# Mutations in an antibody Fv against an Anaeromicrobium spore coat protein

The starting design was an antibody Fv lying against a largely helical surface of a spore coat protein from Anaeromicrobium. All structures and effects on binding were a model's predictions, not measurements.

Target sequence: MDHAYKNAKTQIMMYAFLDESRKKEELLINKIQLYVSFIKEKEVKSYLKQMIKTSREHINLCTDMMIKLNLE

Starting design: VH: QVQLQQSGAELVKPGASVKLSCTPSGFTYTNYLIQWVKQRPEQGLEWIGRINMGNGGTKYDPKFQGKATITADTSSNTAYLQLSSLTSEDTAVYYCASADDSGYLATVFAYWGQGTTVTVSS VL: DIEMTQSPSSLGVSVGEKVTMSCKSSQNLQPTPYSVDRLAWYQQKPGQSPKLLIYWASNRYSGVPDRFTGTGSGTDFTLTISSVKAEDLAVYYCQQGVSAPLTFGAGTKLELK

The two are predicted to dock like this:
């Protein structure tokens, strides 16, 4: 197998995985934001805020990895 | 703890080339970036480009294409910045910099070398 | 290229004063509504390398004193020092991390009156 072909295939797969992972996190954030205004319990709201924060951090991890690997 | 050790000051003639080195230590992973930054007095900080120390991939500011060449030697774990066809505009302090050891913050310069002064003198 | 504009270019202060300085970008530094603002602040003292203070517009890097606060989003950002110490006299640079080439502002020099 040609090394150039194998490297190109690997880069396409890494891009697809990282980009899809970001999009899944964005969907989760949208779902939480849609429902959070209907929740009055402070502890539950705090958990949802933390989930949003974690999802934003994951999105930035994916972006930083794509930058490091020249996949942008 | 990450440290970036740079080579010593250079006094060079116009038209010559110079090769600066940056030797990282303390990283716990291999796919990290070494970034190069130029600082002239009164002109602030200019990003030149970067290299991935694990795979050798580079990216440059177009302004420095043809002037700067960034390489790495895996056997010595050293990144290099070569500057060609030197002019007085190349007189500056050159820094290498990197993200922190977490592997995140790829475009944030958490660690800096001590800088290498290049003086181009006729 | 994303242009970074800092103001003022220099600022005279007394120890204990509150100081603010501005950084504006020519483009939005939040790539999507779901990401952080990719803006960093650095401190550079004479004869020294720059030192990271703030990343993602508002996060203090490890070891940075509480008196340093980054605020702002989008294209407008502010670095605030709540009570200036003598050791804070330096040039402060902002830097965008959204797209290559990575670019810095021209700096704000903080001086004693």
């Amino acid at each position: 197998m040609d090394h150039a072909y194998k490297n190109a295939k690997t880069q396409i797969m890494m891009y697809a995985f990282l980009d899809e992972s970001r999009k899944k996190e964005e969907l989760l954030i949208n779902k939480i934001q849609l429902y959070v205004s209907f929740i009055k319990e402070k502890e539950v709201k705090s958990y949802l805020k933390q989930m949003i924060k974690t999802s934003r951090e994951h999105i930035n991890l994916c972006t930083d990895m794509m930058i490091k690997l020249n996949l942008e | 703890q990450v440290q970036l050790q740079q080579s010593g000051a250079e006094l060079v003639k116009p038209g010559a080339s110079v090769k600066l080195s940056c030797t990282p230590s303390g990283f716990t992973y291999t796919n990290y970036l070494i970034q190069w930054v130029k600082q002239r007095p009164e002109q602030g900080l200019e990003w030149i480009g970067r290299i991935n120390m694990g795979n050798g991939g580079t990216k440059y500011d177009p302004k420095f294409q043809g002037k700067a060449t960034i390489t790495a030697d895996t056997s010595s774990n050293t990144a290099y910045l070569q500057l060609s066809s030197l002019t007085s505009e190349d007189t500056a302090v050159y820094y290498c910099a990197s993200a922190d050891d977490s592997g995140y913050l790829a475009t944030v310069f958490a660690y800096w070398g001590q800088g290498t002064t290049v003086t181009v003198s006729s | 290229d994303i242009e970074m504009t800092q103001s003022p270019s220099s600022l005279g202060v007394s120890v204990g004063e509150k100081v603010t300085m501005s950084c504006k970008s020519s483009q939005n530094l939040q790539p999507t509504p779901y990401s952080v603002d990719r803006l960093a602040w650095y401190q550079q003292k004479p004869g020294q390398s720059p030192k990271l203070l703030i990343y993602w517009a508002s996060n203090r890097y490890s070891g940075v004193p509480d008196r340093f606060t980054g605020t702002g989003s989008g294209t407008d950002f502010t670095l605030t020092i709540s009570s200036v110490k003598a050791e804070d006299l330096a040039v402060y640079y902002c830097q965008q991390g959204v797209s290559a080439p990575l670019t810095f502002g021209a700096g704000t020099k903080l001086e004693l009156k």

Numbering ran sequentially along each chain, and residues given without a chain belonged to the target. Heavy-chain L33, N52 and G103 gathered around target K68, while heavy-chain residues 104 to 107 of CDR-H3 covered L61, D64, I67 and K68. Light-chain R38 formed a salt bridge with D64, light-chain V36 and W56 rested against N60, and light-chain Y34 reached E26, I29 and N30.

## Light-chain Y34→R

Arginine replaced a CDR-L1 tyrosine that lay against E26, I29 and N30 and hydrogen-bonded to N30. Per the model, the mutation probably boosted affinity, and this candidate became the current lead. Arginine kept the N30 bond and the packing against E26 and I29, and added a backbone hydrogen bond to R56. Light-chain T32 and P33 also engaged E26, suggesting that the whole loop sat better without the tyrosine.

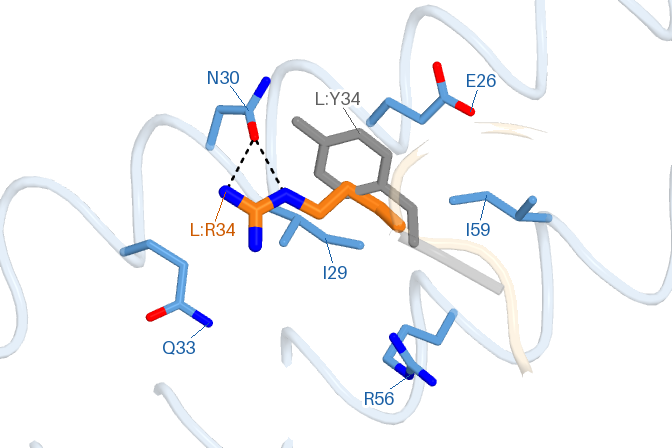
Light-chain Y34→R beside E26, I29, N30 and R56, with the old side chain gray, the new one orange and target residues blue. Only one of the repeated predictions is pictured each time, with dashes for its possible hydrogen bonds; the discussion ignores those that don't recur across predictions.

## Heavy-chain G57→N + light-chain P31→R

The glycine had only grazed N70, and the proline T63. Predicted binding strength seemed far lower than for the current lead. The model could not place this candidate reliably, leaving no contacts to explain the loss.

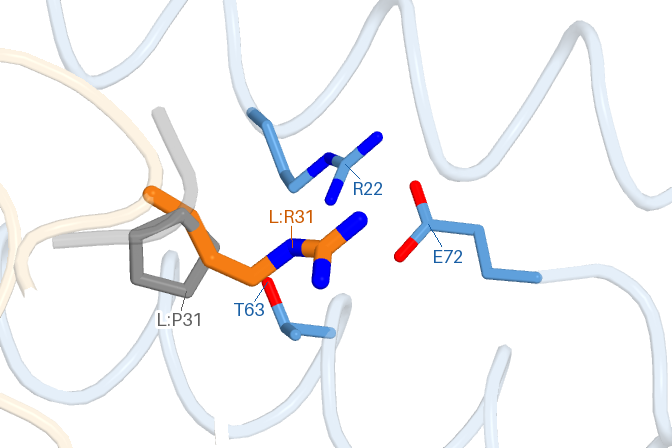
Light-chain P31→R with target R22, T63 and E72.

## Heavy-chain L105→I + light-chain R34→P

The leucine had made a backbone hydrogen bond to D64, and the arginine had engaged E26, I29, N30 and R56. For modelled binding, the pair was very harmful. Both new residues only skimmed the target, and CDR-L1 contacts shifted toward R22, I59 and N60. Proline cannot donate hydrogen bonds and isoleucine branches close to the backbone, so either could have unsettled its loop.

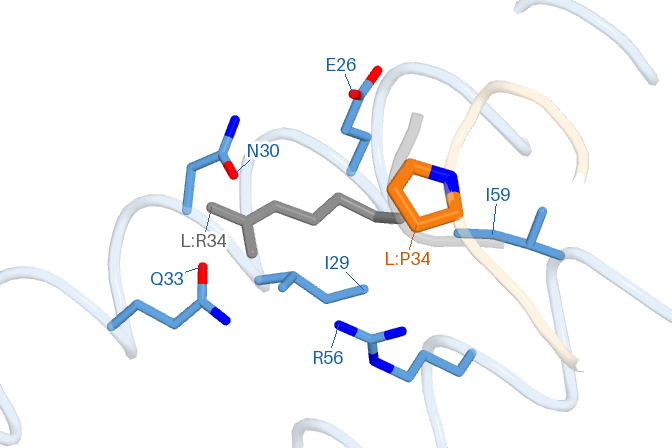
Light-chain R34→P with target E26, I29, N30 and R56.

## Light-chain P31→R

Here the proline at the edge of T63 was replaced alone. Relative to the current lead, predicted affinity was lowered. The arginine packed against T63 and formed a salt bridge with E72, but also approached target R22, whose like charge may have outweighed those gains.

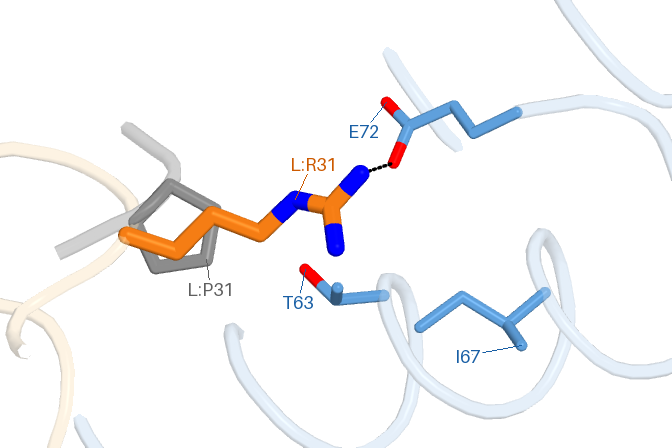
Light-chain P31→R with target T63, I67 and E72.

## Light-chain R34→H

Histidine replaced the arginine spanning E26, I29, N30 and R56. The candidate was predicted to associate about as readily as the current lead, which was retained. Histidine preserved the E26 and I29 packing and the N30 bond, but not the backbone bond to R56. Apparently neither that bond nor a full positive charge was essential.

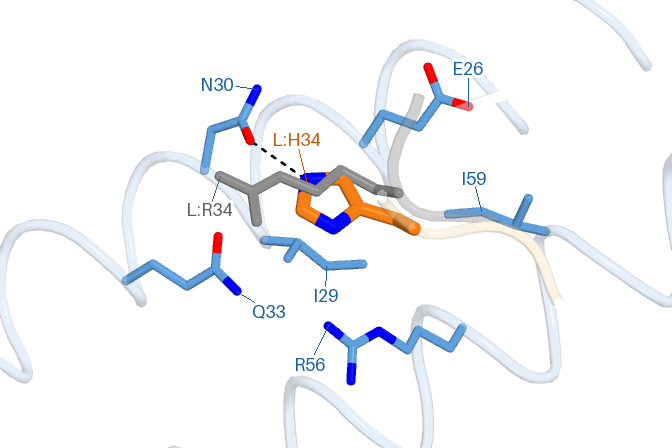
Light-chain R34→H with target E26, I29, N30 and R56.

## Heavy-chain L33→K + K59→H

The leucine had rested against K68, while the original lysine had scarcely reached N70 and E72. With these mutations, the modelled interaction was severely undermined. No dependable binding geometry emerged. A positive charge beside K68 was a plausible cause, though it was not tested alone.

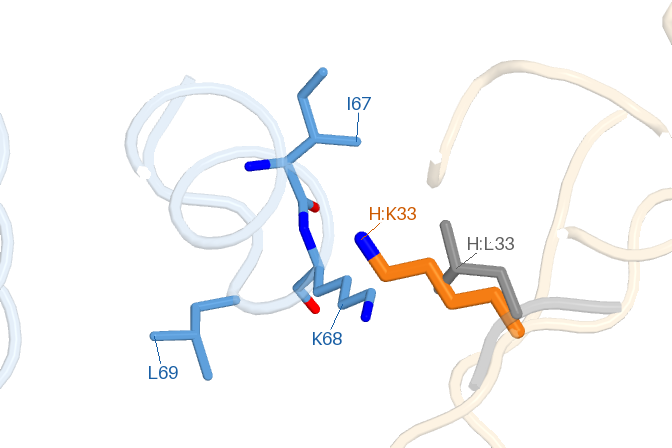
Heavy-chain L33→K, laid onto the earlier design's pose, with target I67, K68 and L69.

## Light-chain P33→K + R38→Y

The proline had lain against E26, and the arginine had hydrogen-bonded to N60 and paired with D64. Per the model, these mutations probably lowered affinity sharply. The candidate's placement was uncertain, but tyrosine could not supply the salt bridge to D64, which may have contributed.

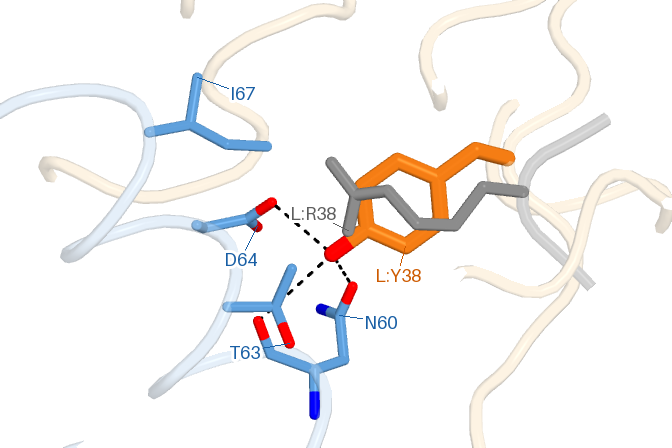
Light-chain R38→Y with target N60, T63, D64 and I67.

## Heavy-chain T107→V + light-chain D37→T

The original threonine had contacted I67, and the aspartate had brushed R56. Computed binding strength seemed far below that of the current lead. No convincing complex was found, so it remained unclear whether the lost hydroxyl, the lost charge or both were responsible.

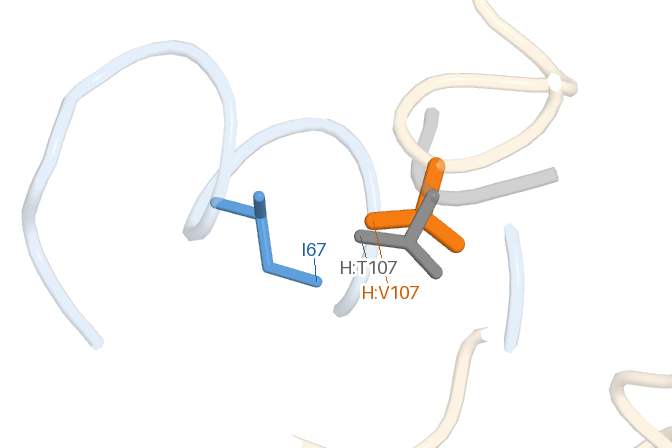
Heavy-chain T107→V with target I67.

## Heavy-chain K59→Y + L105→K

The original lysine had skirted N70 and E72, and the leucine had made a backbone bond to D64. For predicted binding, the pair was harmful. The tyrosine only grazed N70 and the new lysine kept the backbone bond, although light-chain W56 lost contact with E57. These modest changes did not clearly explain the decline.

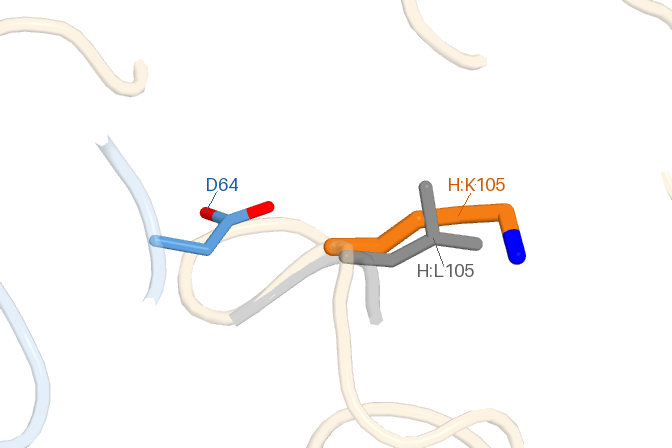
Heavy-chain L105→K with target D64.

## Heavy-chain N31→Y + R50→W

Both residues had been peripheral, the asparagine near K68 and the arginine near I67 and N70. Expected affinity was neither appreciably raised nor lowered, and the current lead stood. Tyrosine packed against K68 and L69 and made a backbone bond to K68, while tryptophan met I67. Backbone bonds were lost from heavy-chain T58 to N70 and from heavy-chain G103 to K68, perhaps cancelling the gains.

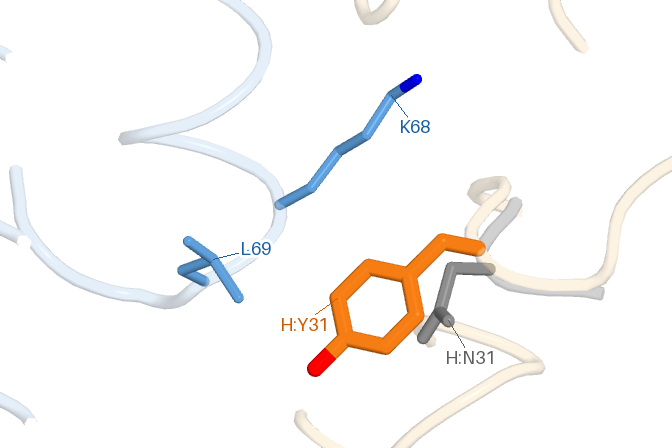
Heavy-chain N31→Y with target K68 and L69.

## Light-chain P31→R + V36→L

The proline had hardly reached T63, while the valine had lain against R56 and N60. This candidate was predicted to associate more readily than the current lead, and both mutations were carried forward. Arginine contacted T63 and I67 and paired with E72. Leucine packed against R56 and E57, with a backbone bond to N60. Since the arginine alone had been unfavorable, the larger leucine probably helped, either through its own packing or by seating the loop so that the arginine avoided R22.

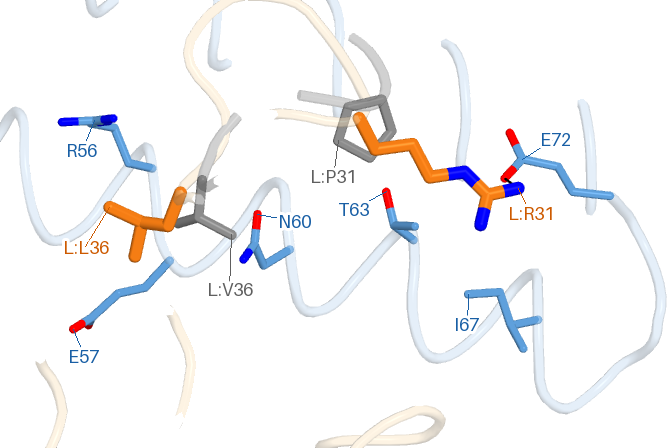
Light-chain P31→R + V36→L with target R56, E57, N60, T63, I67 and E72.

## Heavy-chain L33→Q + light-chain R34→P

The leucine had supported K68, and the arginine had contacted E26, I29, N30 and R56. Owing to this pair, the predicted interaction was greatly weakened. The model settled on no reliable arrangement. Lost hydrophobic packing and a constrained CDR-L1 backbone were both possible causes.

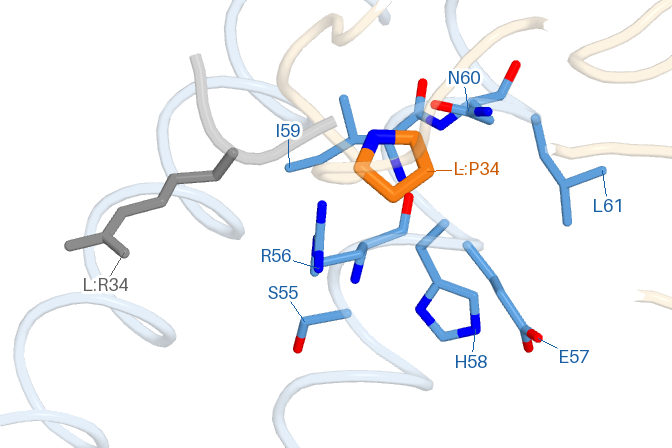
Light-chain R34→P, laid onto the earlier design's pose, with target S55 through L61.

## Light-chain S35→E

The serine had touched I59 and made a backbone bond to R56. According to the model, glutamate probably lowered affinity. It kept the I59 contact and hydrogen-bonded to T63, but the R56 bond disappeared, as did a backbone bond between heavy-chain A106 and target D64. The longer, charged side chain may have displaced the loop.

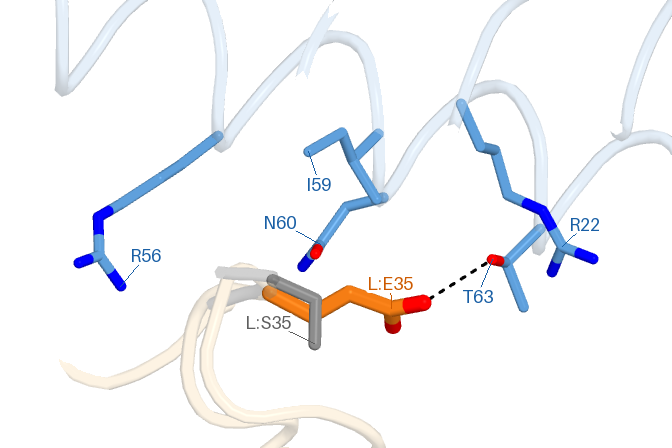
Light-chain S35→E with target R56, I59 and T63.

## Heavy-chain G57→N + light-chain T32→S

The glycine had no consistent contact in the current lead, and the threonine only skimmed R22, E26 and I59. Predicted binding strength seemed level with the current lead, and neither mutation was kept. Asparagine grazed N70 and serine reproduced the threonine's faint contacts, consistent with mild changes at the rim of the interface.

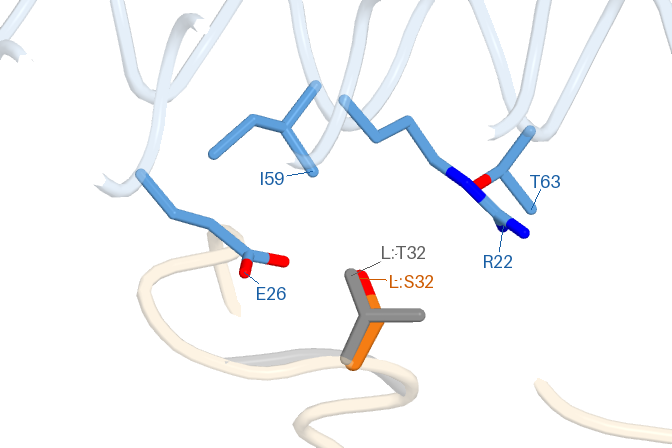
Light-chain T32→S with target R22, E26 and I59.

## Heavy-chain L105→K + light-chain L36→Y

The heavy-chain leucine had made a backbone bond to D64, and the light-chain leucine had engaged R56, E57 and N60. For computed binding, the combination was detrimental. Lysine kept the D64 bond. Tyrosine packed against R56 and N60 but lost E57 and the backbone bond to N60, while light-chain W56 lost E57 and L61. The ring may have been too bulky, although the lysine had also appeared in an earlier unfavorable pair.

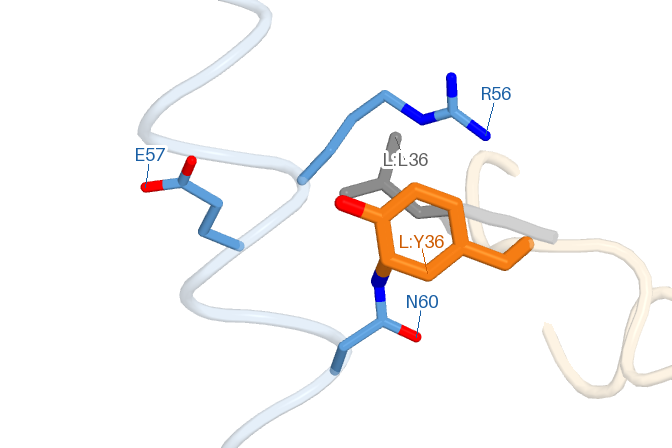
Light-chain L36→Y with target R56, E57 and N60.

## Heavy-chain L33→E + R50→V

The leucine had lain against K68, and the arginine had just reached I67. Relative to the current lead, modelled affinity was greatly lowered. Neither replacement held a contact, and heavy-chain N52, G103 and A106 all lost interactions with K68. Despite its complementary charge, glutamate formed no salt bridge, suggesting that this site favored nonpolar packing against the lysine.

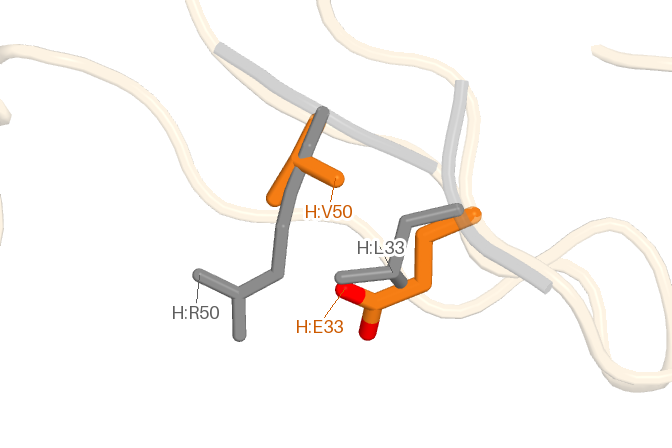
Heavy-chain L33→E + R50→V, with the old binder laid onto the new pose and no target residue near enough to draw.

## Light-chain R31→Q + R34→Y

Light-chain R31 had contacted T63, I67 and E72, and light-chain R34 had engaged E26, I29, N30 and R56. The candidate was expected to associate less readily than the current lead. Glutamine only brushed T63, and tyrosine resumed its starting contacts without the R56 bond. Losing the E72 salt bridge and reversing an earlier favorable mutation may both have mattered.

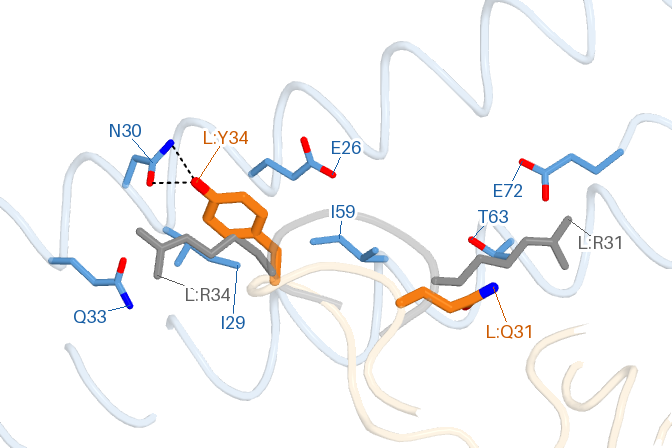
Light-chain R31→Q + R34→Y with target E26, I29, N30, T63 and E72.

## Heavy-chain G57→N + light-chain V98→Y

Neither the CDR-H2 glycine nor the CDR-L3 valine had maintained contact with the target. With these mutations, the predicted interaction was reinforced, and the candidate became the current lead. Asparagine merely grazed N70 and tyrosine made no lasting contact, so the contacts did not explain the gain. The asparagine had brought no evident benefit in earlier pairs, hinting at an indirect effect of the tyrosine or of the combination.

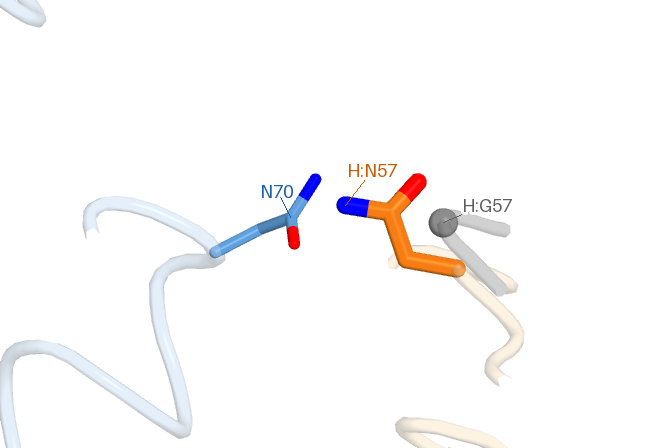
Heavy-chain G57→N with target N70.

## The final design and what the predictions favored

The best design combined heavy-chain G57→N with light-chain P31→R + Y34→R + V36→L + V98→Y. It was predicted to bind far better than the start, with a confidently modelled interface.

Final design: VH: QVQLQQSGAELVKPGASVKLSCTPSGFTYTNYLIQWVKQRPEQGLEWIGRINMGNGNTKYDPKFQGKATITADTSSNTAYLQLSSLTSEDTAVYYCASADDSGYLATVFAYWGQGTTVTVSS VL: DIEMTQSPSSLGVSVGEKVTMSCKSSQNLQRTPRSLDRLAWYQQKPGQSPKLLIYWASNRYSGVPDRFTGTGSGTDFTLTISSVKAEDLAVYYCQQGYSAPLTFGAGTKLELK

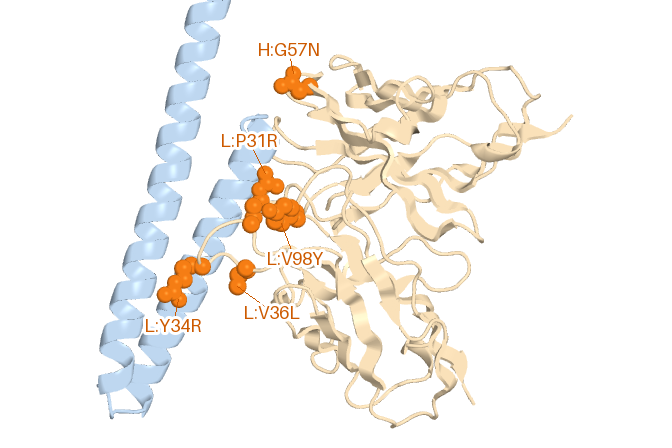
The whole final complex, with the target pale blue, the binder pale orange and side chains that differ from the start as orange spheres.

The helical stretch from target R56 to K68 carried most of the interface. Around K68, the predictions favored nonpolar heavy-chain L33, supported by hydrogen bonds from heavy-chain N52 and G103. Around D64 and I67, they favored retaining small heavy-chain A106 and T107 and positively charged light-chain R38. Aromatic heavy-chain Y104 and light-chain W56 covered L61. These preferences rested on persistent contacts and paired mutations, so individual contributions remained uncertain.

In CDR-L1, the predictions favored arginine or histidine at light-chain position 34, packing against E26 and I29 while hydrogen-bonding to N30. They also favored small light-chain S35 and aliphatic light-chain L36, with light-chain R31 pairing with E72 but helping only alongside that leucine.

Predicted binding fell in candidates with polar or charged residues at heavy-chain position 33, replacements of heavy-chain L105, or light-chain P34, E35, Y36 or Y38. New salt bridges and aromatic contacts were not sufficient when they came with a nearby like charge or the loss of backbone hydrogen bonds.